# Mutating a minibinder against a cupin type-2 domain-containing protein

The target is a cupin type-2 domain-containing protein.

Target sequence: MRFTGYVFASLLLVSPWTLADEHPASVRLESLLKADKSWDGTRYTHYPSGQPELSVVKITLPPHASLPWHQHAAPNAAYVLSGELTVEKKADGKKLTLRKGEVLPEMVGEIHRGHSGAEPVELIVFYAGQADAPLSTAE

Starting binder sequence: SNEENQEIADSFVRALAKQGKTDEFLKEAKEYINSKDPERRKYLVLAFAAYLFMFGFEEIAEELSAYFSQ

Modelled complex:
Amino acid sequence: MRFTGYVFASLLLVSPWTLADEHPASVRLESLLKADKSWDGTRYTHYPSGQPELSVVKITLPPHASLPWHQHAAPNAAYVLSGELTVEKKADGKKLTLRKGEVLPEMVGEIHRGHSGAEPVELIVFYAGQADAPLSTAE
Amino acid sequence: SNEENQEIADSFVRALAKQGKTDEFLKEAKEYINSKDPERRKYLVLAFAAYLFMFGFEEIAEELSAYFSQ
């Protein structure tokens, strides 16, 4: 009877990646959105032709809240900073739910609204707008 | 509830949109919001700011929010 005993020394291989500091060793690129269509599948057609005016807006929803039905004339993208956003299209009732770190390619010229659930929602919204035009128009 | 707060904000902001009386709106909105307990005031400010923004009154939304952020 031959016993070939292997002693399994559990070497915890500490990968240099498990010891990584909070600073990356090099530039890191992470694409969060690249879209030629809004979330409902409609193609973006053009940017506004007037004097460009960029806007970045922080929007906070309390729990169990809805934004008014509204639309935008300019292409825009919403980053979910915290919470969970549900967006609703009025015409057909289509919905999309986005969580923290996801980016919404919003509709242009279509009536929609956002909802929060049990938790607050914080959004960072970038608008590729134009001077003297409002960012939103209520229904 | 937040639904009630939204209905109130909708009513105020639609009146502003029809009448264009910004100073009267701000006075009345501040008085209404200040008449509520601290918890309700917090959520009313958010509802008013959201409705003002969605109606295209971005500067008024910022002014109202700044007034209540102490």
């Amino acid at each position: 009877m031959r016993f070939t005993g292997y002693v399994f020394a559990s070497l915890l291989l500490v990968s240099p990646w498990t010891l990584a500091d909070e600073h990356p060793a090099s530039v890191r690129l992470e694409s969060l959105l690249k879209a030629d269509k809004s979330w409902d599948g409609t193609r973006y057609t053009h940017y506004p032709s007037g004097q460009p005016e960029l806007s970045v807006v922080k929007i906070t929803l309390p729990p169990h809240a809805s934004l008014p039905w509204h639309q935008h004339a300019a292409p825009n993208a919403a980053y979910v900073l915290s919470g969970e956003l549900t967006v609703e299209k009025k015409a057909d009732g289509k919905k999309l739910t986005l969580r923290k770190g996801e980016v919404l390619p919003e509709m242009v010229g279509e009536i929609h609204r956002g909802h929060s659930g049990a938790e607050p929602v914080e959004l960072i919204v970038f608008y590729a707008g134009q001077a003297d035009a409002p960012l939103s128009t209520a229904e | 509830s937040n639904e009630e707060n939204q209905e109130i904000a909708d009513s105020f902001v639609r009146a502003l949109a029809k009448q264009g009386k910004t100073d009267e709106f701000l006075k009345e909105a501040k008085e209404y919001i200040n008449s509520k307990d601290p918890e309700r005031r917090k959520y009313l400010v958010l509802a008013f700011a959201a409705y003002l923004f969605m109606f295209g009154f971005e500067e008024i939304a910022e002014e109202l929010s700044a007034y209540f952020s102490q």

All structures and effects described here are computed predictions, and none rests on a binding measurement.

## Ala47Thr

Ala47, in the binder's third helix, has no steady contact with the target. Replacing it with threonine makes the modelled interaction much stronger. Thr47 only grazes target Pro62, but other contacts appear: binder Gln6 and Tyr51 hydrogen-bond to the backbone of target His64 and Ser66, respectively, and binder Tyr43 rests on target Pro63. The slightly larger side chain may help seat its neighbours against this loop. The mutation is carried forward.

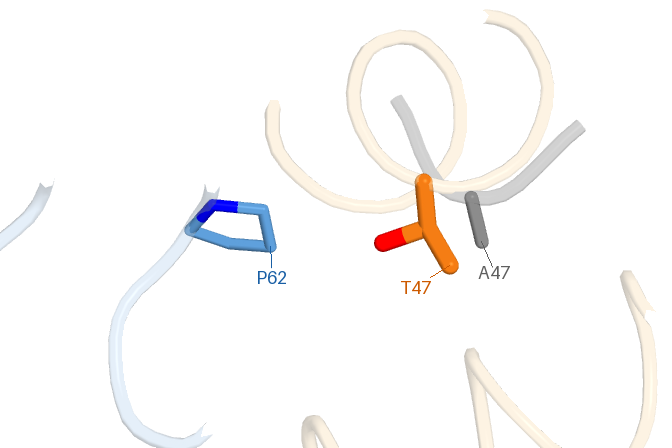
Ala47Thr near target Pro62, with the old side chain in gray, the new one in orange and target residues in blue. Throughout, dashed lines are the polar contacts of just the one model drawn; only those that persist from model to model count as bonds in the text.

## Arg14Ile/Phe55Leu

Binder Arg14, in the first helix, brushes target Glu139, while Phe55, in the third, lies against target Pro68 and Ala138. With both mutated, the modelled interaction is about as strong as in the best design so far. Ile14 makes no steady contact and Leu55 keeps the same partners, suggesting that position 55 need not be aromatic. Neither mutation is kept.

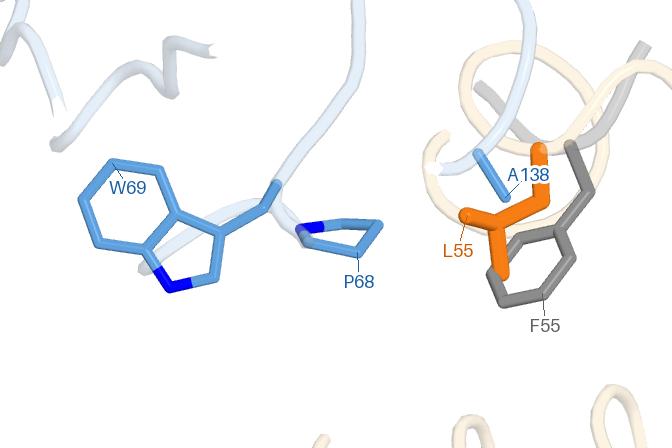
Phe55Leu with target Pro68, Trp69 and Ala138.

## Glu3Pro

Glu3 sits at the start of the binder's first helix, without a steady target contact. Proline here greatly weakens the modelled interaction, and no reliable bound arrangement emerges. Proline restricts the backbone and lacks an amide hydrogen, so it may disturb the segment that presents binder Asn2 and Gln6 to the target. Glu3 stays.

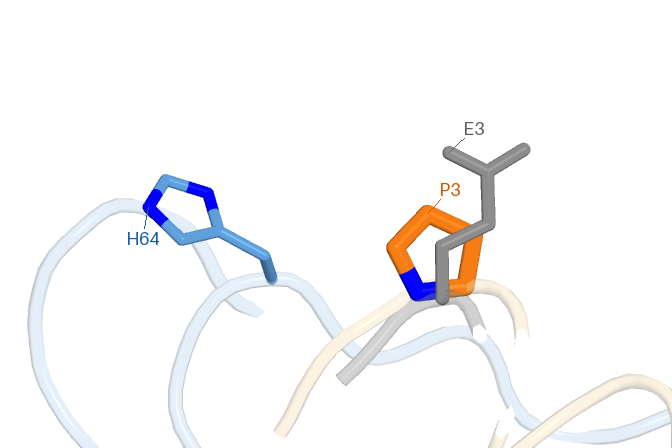
Glu3Pro near target His64.

## Phe53Leu/Phe55Tyr

In the binder's third helix, Phe53 contacts target Val57, Ile59, Tyr127 and Leu135, and Phe55 contacts target Pro68 and Ala138. The modelled interaction gets stronger with this pair, and both mutations are carried forward.

Leu53 rests only on target Ile59, while Tyr55 keeps the phenylalanine's partners. Binder Met54 gains contact with target Leu67 but loses a backbone hydrogen bond to target Ser136, and binder Gln6 loses its bond to target His64. A smaller residue at 53 might let the helix settle more comfortably, although the gain cannot be assigned to either mutation alone.

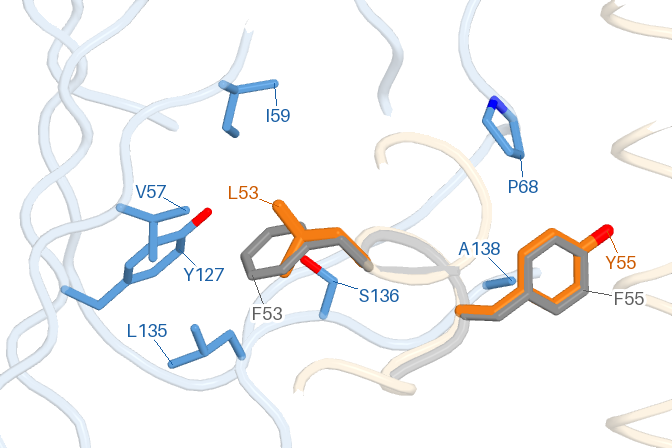
Phe53Leu/Phe55Tyr with target Val57, Ile59, Pro68, Tyr127, Leu135, Ser136 and Ala138.

## Gly56Asn

Gly56, in the loop after the binder's third helix, forms a backbone-to-backbone hydrogen bond with target Ser136. With asparagine, the modelled interaction is far weaker and the binder's placement becomes uncertain. Glycine probably permits a tight turn and a close approach that a side chain would hinder, and it is retained.

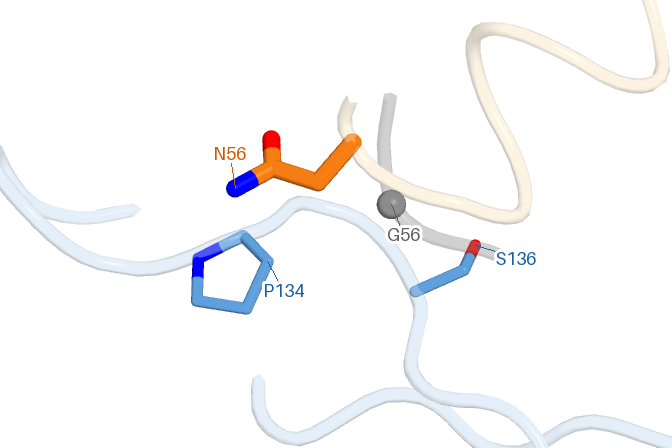
Gly56Asn beside target Pro134 and Ser136.

## Thr47Tyr/Met54Asn

Binder Thr47 lightly touches target Pro62. Met54 lies against target Leu67, Pro68 and His70, and its backbone bonds to that of target Ala138. Mutating both leaves the modelled interaction much weaker, with no dependable complex. Tyrosine may be too bulky at 47, or asparagine too short and polar to replace methionine's packing. The design cannot separate these possibilities and is dropped.

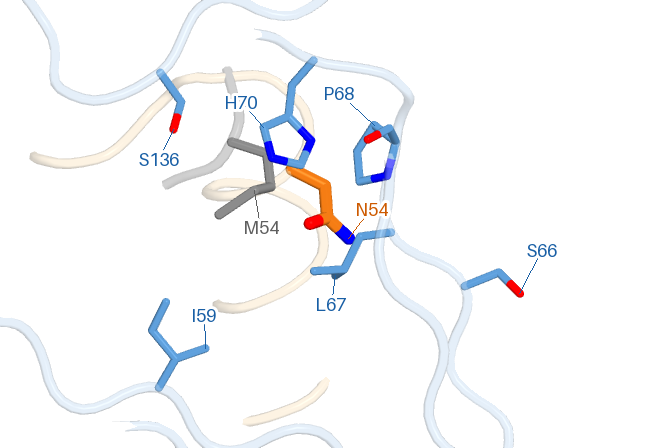
Met54Asn, overlaid on the earlier design's pose, with target Ile59, Ser66, Leu67, Pro68, His70 and Ser136.

## Tyr43Phe/Leu46Ile

On the binder's third helix, Tyr43 covers target Pro62 and Pro63, and Leu46 meets target Thr60. The modelled interaction weakens sharply when they become phenylalanine and isoleucine. Yet Phe43 keeps both prolines, Ile46 reaches target Leu61 as well as Thr60, and binder Gln6 regains its bond to target His64. These contacts do not explain the loss. Isoleucine's branching next to the backbone, which suits helices less well, is one possible cause. Both mutations are discarded.

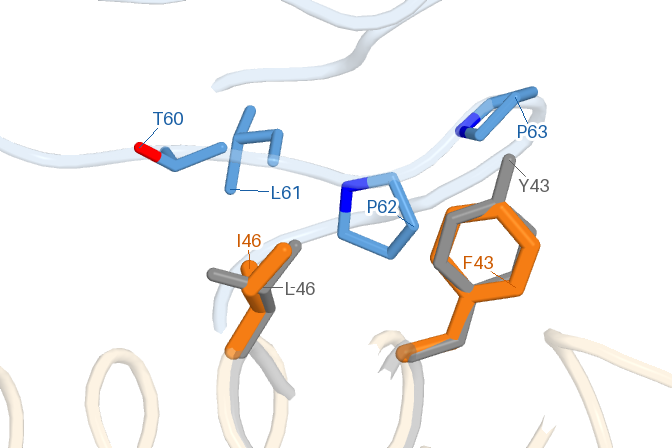
Tyr43Phe/Leu46Ile with target Thr60, Leu61, Pro62 and Pro63.

## Gln6Asp

Gln6, in the binder's first helix, rests on target Ala65 and Ser66 and hydrogen-bonds to the Ser66 backbone. Aspartate strengthens the modelled interaction and becomes part of the best design so far. Asp6 keeps the bond and the packing with Ser66, while binder Asn2 takes over the contact with target Ala65 and gives up a bond to target Pro63. A short carboxylate may accept a backbone hydrogen bond with less loss of flexibility than glutamine.

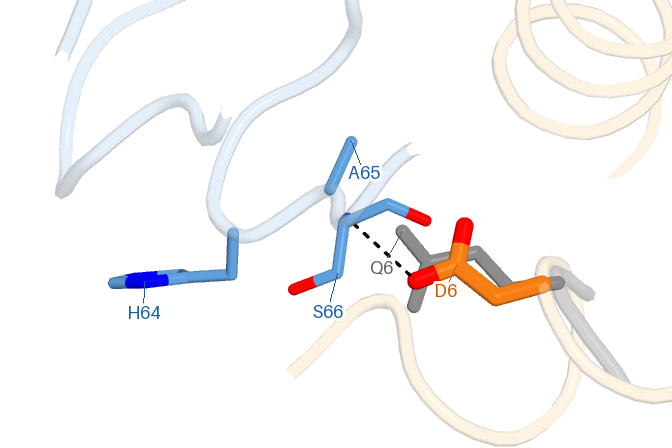
Gln6Asp with target His64, Ala65 and Ser66.

## Asn2Gly

Near the binder's N terminus, Asn2 lies against target Pro62, His64 and Ala65 and bonds to His64 backbone to backbone. Removing its side chain leaves the strength of the modelled interaction essentially unchanged. Gly2 just skims target Pro63 and His64, while binder Asp6 picks up target Ala65. The asparagine's contacts therefore seem dispensable, but glycine offers no advantage and is not adopted.

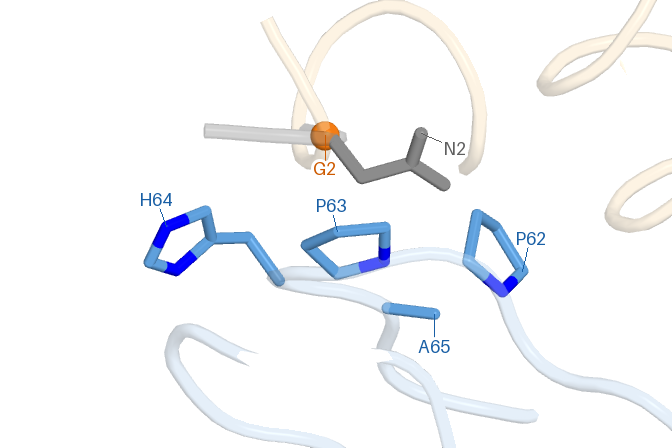
Asn2Gly with target Pro62, Pro63, His64 and Ala65.

## Asn2Ser/Tyr43Arg

Binder Asn2 contacts target Pro62, His64 and Ala65, and binder Tyr43 contacts target Pro62 and Pro63. This combination gives a far weaker modelled interaction and no convincing placement, so it is set aside. Since position 2 tolerates glycine, suspicion falls on exchanging a flat ring that suits proline surfaces for a flexible, charged arginine. Neither mutation is tested alone, however.

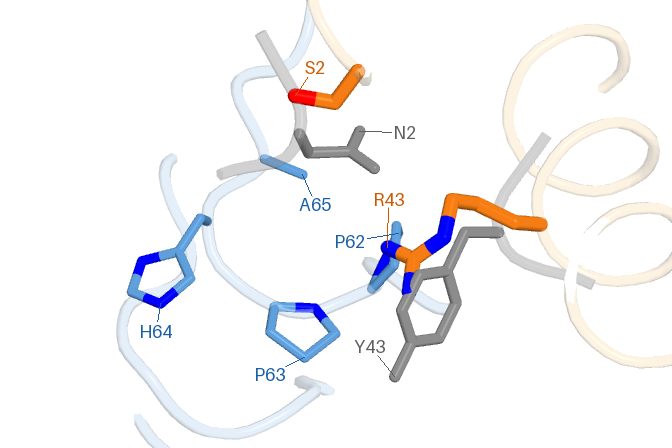
Asn2Ser/Tyr43Arg with target Pro62, Pro63, His64 and Ala65.

## Tyr51Glu

Tyr51, in the binder's third helix, hydrogen-bonds to the backbone of target Ser66 and lies against target Leu67 and Pro68. The modelled interaction becomes much weaker with glutamate, and the complex is no longer well defined. Glutamate removes the ring and brings a charge to a largely nonpolar patch, which probably costs both packing and the energy of shedding water. Tyr51 remains.

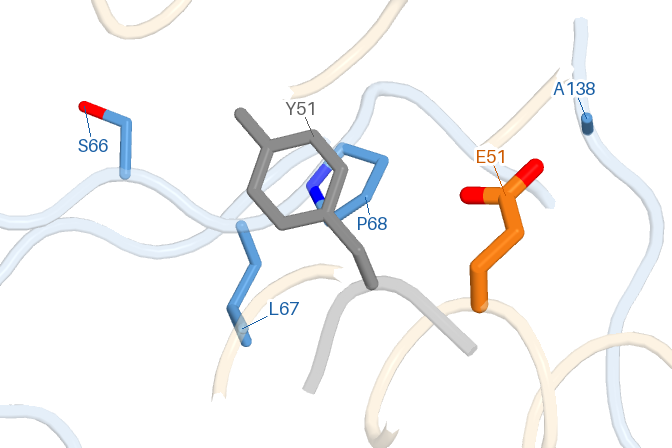
Tyr51Glu with target Ser66, Leu67, Pro68 and Ala138.

## Tyr51Leu

Leucine now replaces the same binder tyrosine, with its bond to target Ser66 and its packing on Leu67 and Pro68. The result is a much weaker modelled interaction, without a trustworthy bound position, and the mutation is rejected. Hydrophobicity alone appears insufficient: leucine lacks the reach, flat face and hydroxyl of tyrosine.

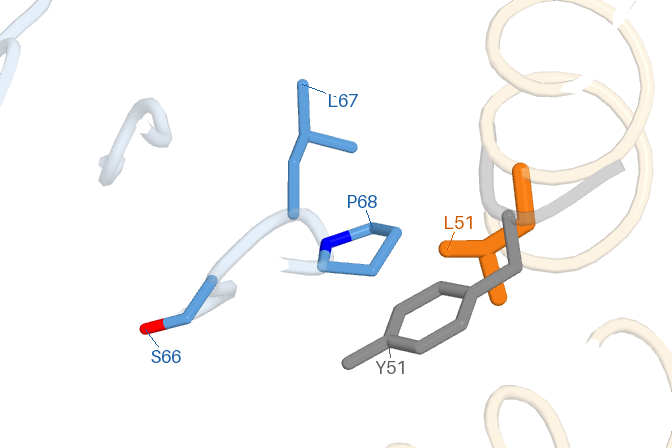
Tyr51Leu with target Ser66, Leu67 and Pro68.

## Leu46Thr

In the best design so far, binder Leu46 sits against target Thr60 and Pro62. Threonine makes the modelled interaction far weaker and leaves the docking uncertain. It is shorter and more polar than leucine and, like isoleucine, branches next to the backbone, so the site may depend on leucine's shape as well as its nonpolar surface. Leu46 is retained.

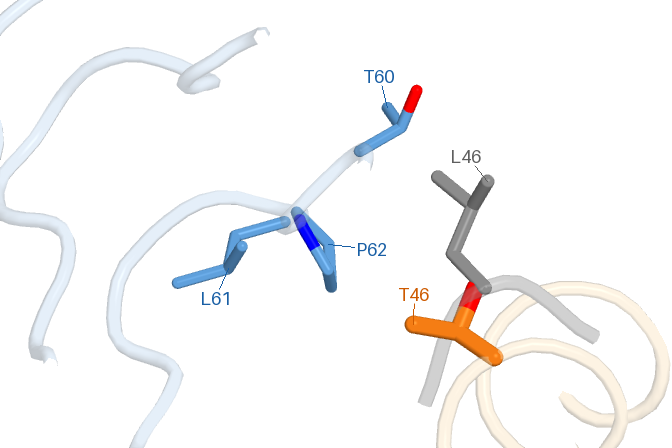
Leu46Thr with target Thr60, Leu61 and Pro62.

## Leu46Phe/Leu53Ile

Binder Leu46 contacts target Thr60 and Pro62, and binder Leu53 contacts target Ile59. Changing both weakens the modelled interaction greatly, and neither mutation is kept.

The binder shifts on the target. Phe46 spreads across target Leu61, Pro62, Ala65, Ser66 and Leu67, and binder Tyr43, Ala50 and Met54 gain contacts, but Ile53 has no steady partner and binder Asn2 loses its packing. The large ring may force a poorer overall fit, though the isoleucine could also be responsible.

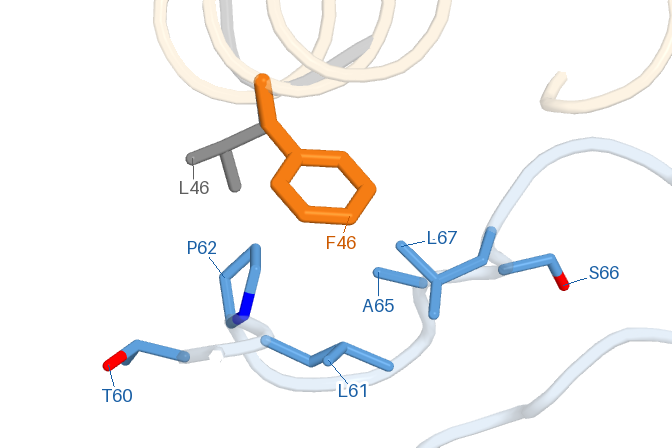
Leu46Phe, with the old binder overlaid on the new pose, beside target Thr60, Leu61, Pro62, Ala65, Ser66 and Leu67.

## Leu46Asn/Met54Lys

Binder Leu46 rests on target Thr60 and Pro62, while binder Met54 meets target Leu67, Pro68 and His70 and bonds to the Ala138 backbone. With asparagine and lysine in their places, the modelled interaction is much weaker and no credible complex forms. Each mutation puts a water-loving group where a nonpolar side chain packed, so either could account for the loss. The pair is dropped.

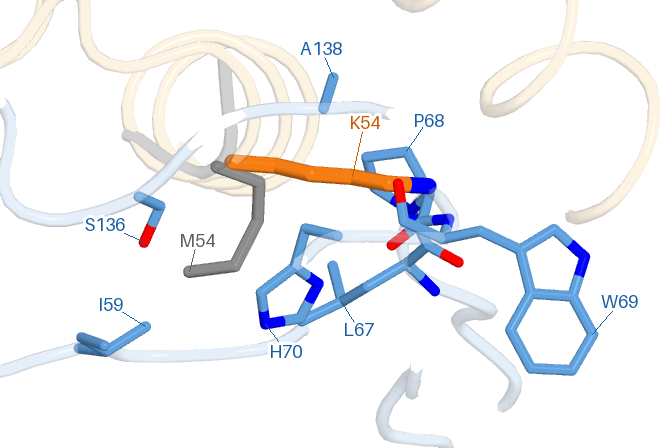
Met54Lys, overlaid on the earlier design's pose, with target Ile59, Leu67, Pro68, Trp69, His70, Ser136 and Ala138.

## Tyr51Arg/Glu58Asp

Binder Tyr51 spans target Ser66, Leu67 and Pro68. Glu58, in the binder's fourth helix, lies against target Leu135 and hydrogen-bonds to its backbone. Here the modelled interaction weakens severely, the binder has no reliable position, and the design is discarded. Losing the tyrosine could be enough, judging from the single mutations at 51, so it remains unknown whether the shorter aspartate can serve at 58.

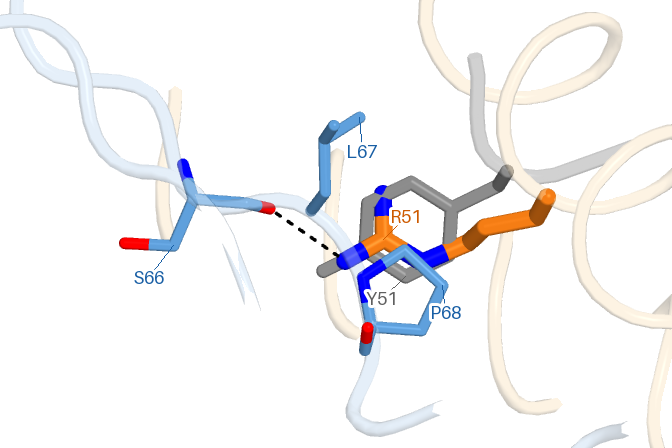
Tyr51Arg with target Ser66, Leu67 and Pro68.

## Asn2Met

Binder Asn2 lies along target Pro62, His64 and Ala65, with a backbone bond to His64. Methionine yields a far weaker modelled interaction and an unresolved placement. Because glycine is tolerated, the trouble probably lies in fitting a long, nonpolar side chain here more than in losing asparagine's contacts. Asn2 stays.

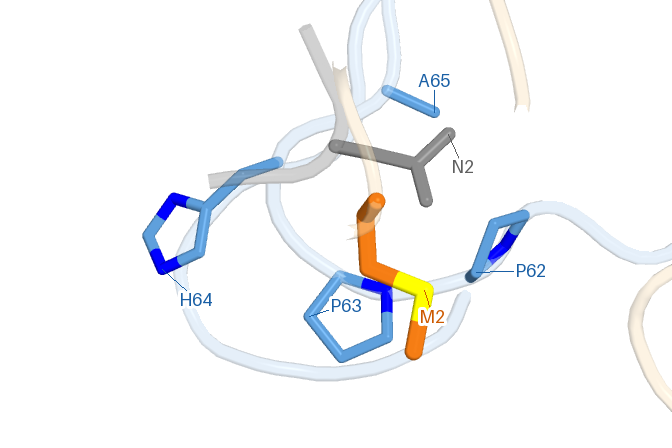
Asn2Met with target Pro62, Pro63, His64 and Ala65.

## Glu3Gln

In the best design so far, binder Glu3 makes only glancing contact with target His64. Glutamine leaves the modelled interaction much as it was. It touches His64 just as lightly, suggesting that the negative charge contributes little. The mutation is not adopted.

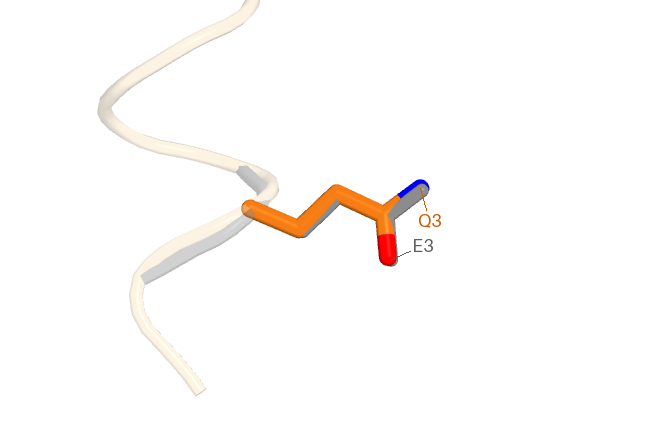
Close-up of Glu3Gln in the binder.

## Glu3Lys

Lysine reverses the charge of binder Glu3, which skims target His64. The modelled interaction gets neither clearly stronger nor weaker, and Glu3 is kept. Lys3 makes the same marginal contact. The position appears indifferent to charge, which supports a backbone explanation for the effect of proline.

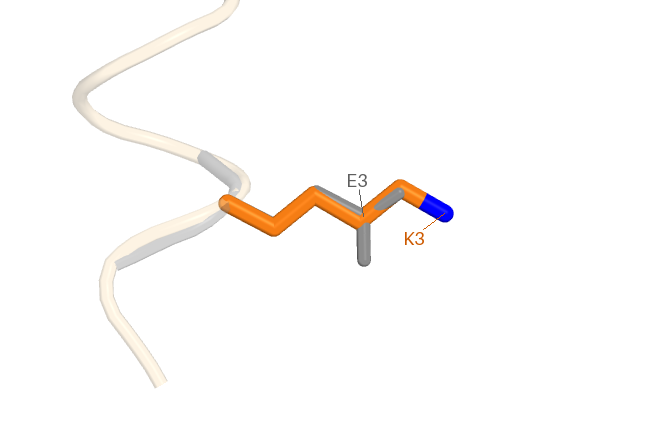
Close-up of Glu3Lys in the binder.

## What the predictions favor against this target

The best design overall carries Gln6Asp/Ala47Thr/Phe53Leu/Phe55Tyr. Its modelled interaction is much stronger than that of the starting binder, and its interface is predicted with confidence.

Final binder sequence: SNEENDEIADSFVRALAKQGKTDEFLKEAKEYINSKDPERRKYLVLTFAAYLLMYGFEEIAEELSAYFSQ

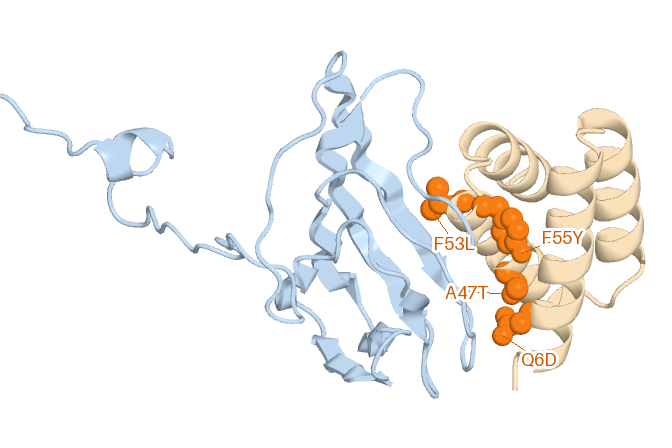
The whole final complex, with the target in pale blue, the binder in pale orange and side chains that differ from the start as orange spheres.

The predictions favor a binder that lays a largely nonpolar helix along the target's proline-rich loop from Pro62 to His70. On that helix they favor tyrosine at 51, combining a ring against target Leu67 and Pro68 with a bond to Ser66; leucine at 46, against target Thr60 and Pro62; and threonine over alanine at 47. Tyr43 and Met54 also appear to carry the interface, although they are changed only in pairs. Leucine at 53, facing target Ile59, is favored together with tyrosine at 55, facing target Pro68 and Ala138.

Hydrogen bonds to the target's backbone flank this packing. They come from a short carboxylate at binder position 6 to target Ser66, from glycine at 56 to target Ser136, and from Glu58, never mutated alone, to target Leu135. Position 2 accepts asparagine or glycine, and position 3 accepts polar side chains of either charge.

The predictions argue against methionine at 2, proline at 3, asparagine at 56 and replacing Leu46 or Tyr51. Less directly, they discourage polar or charged residues at 54, arginine at 43 and bulk at 47. They reward a well-fitting side chain more consistently than one that simply touches more of the target.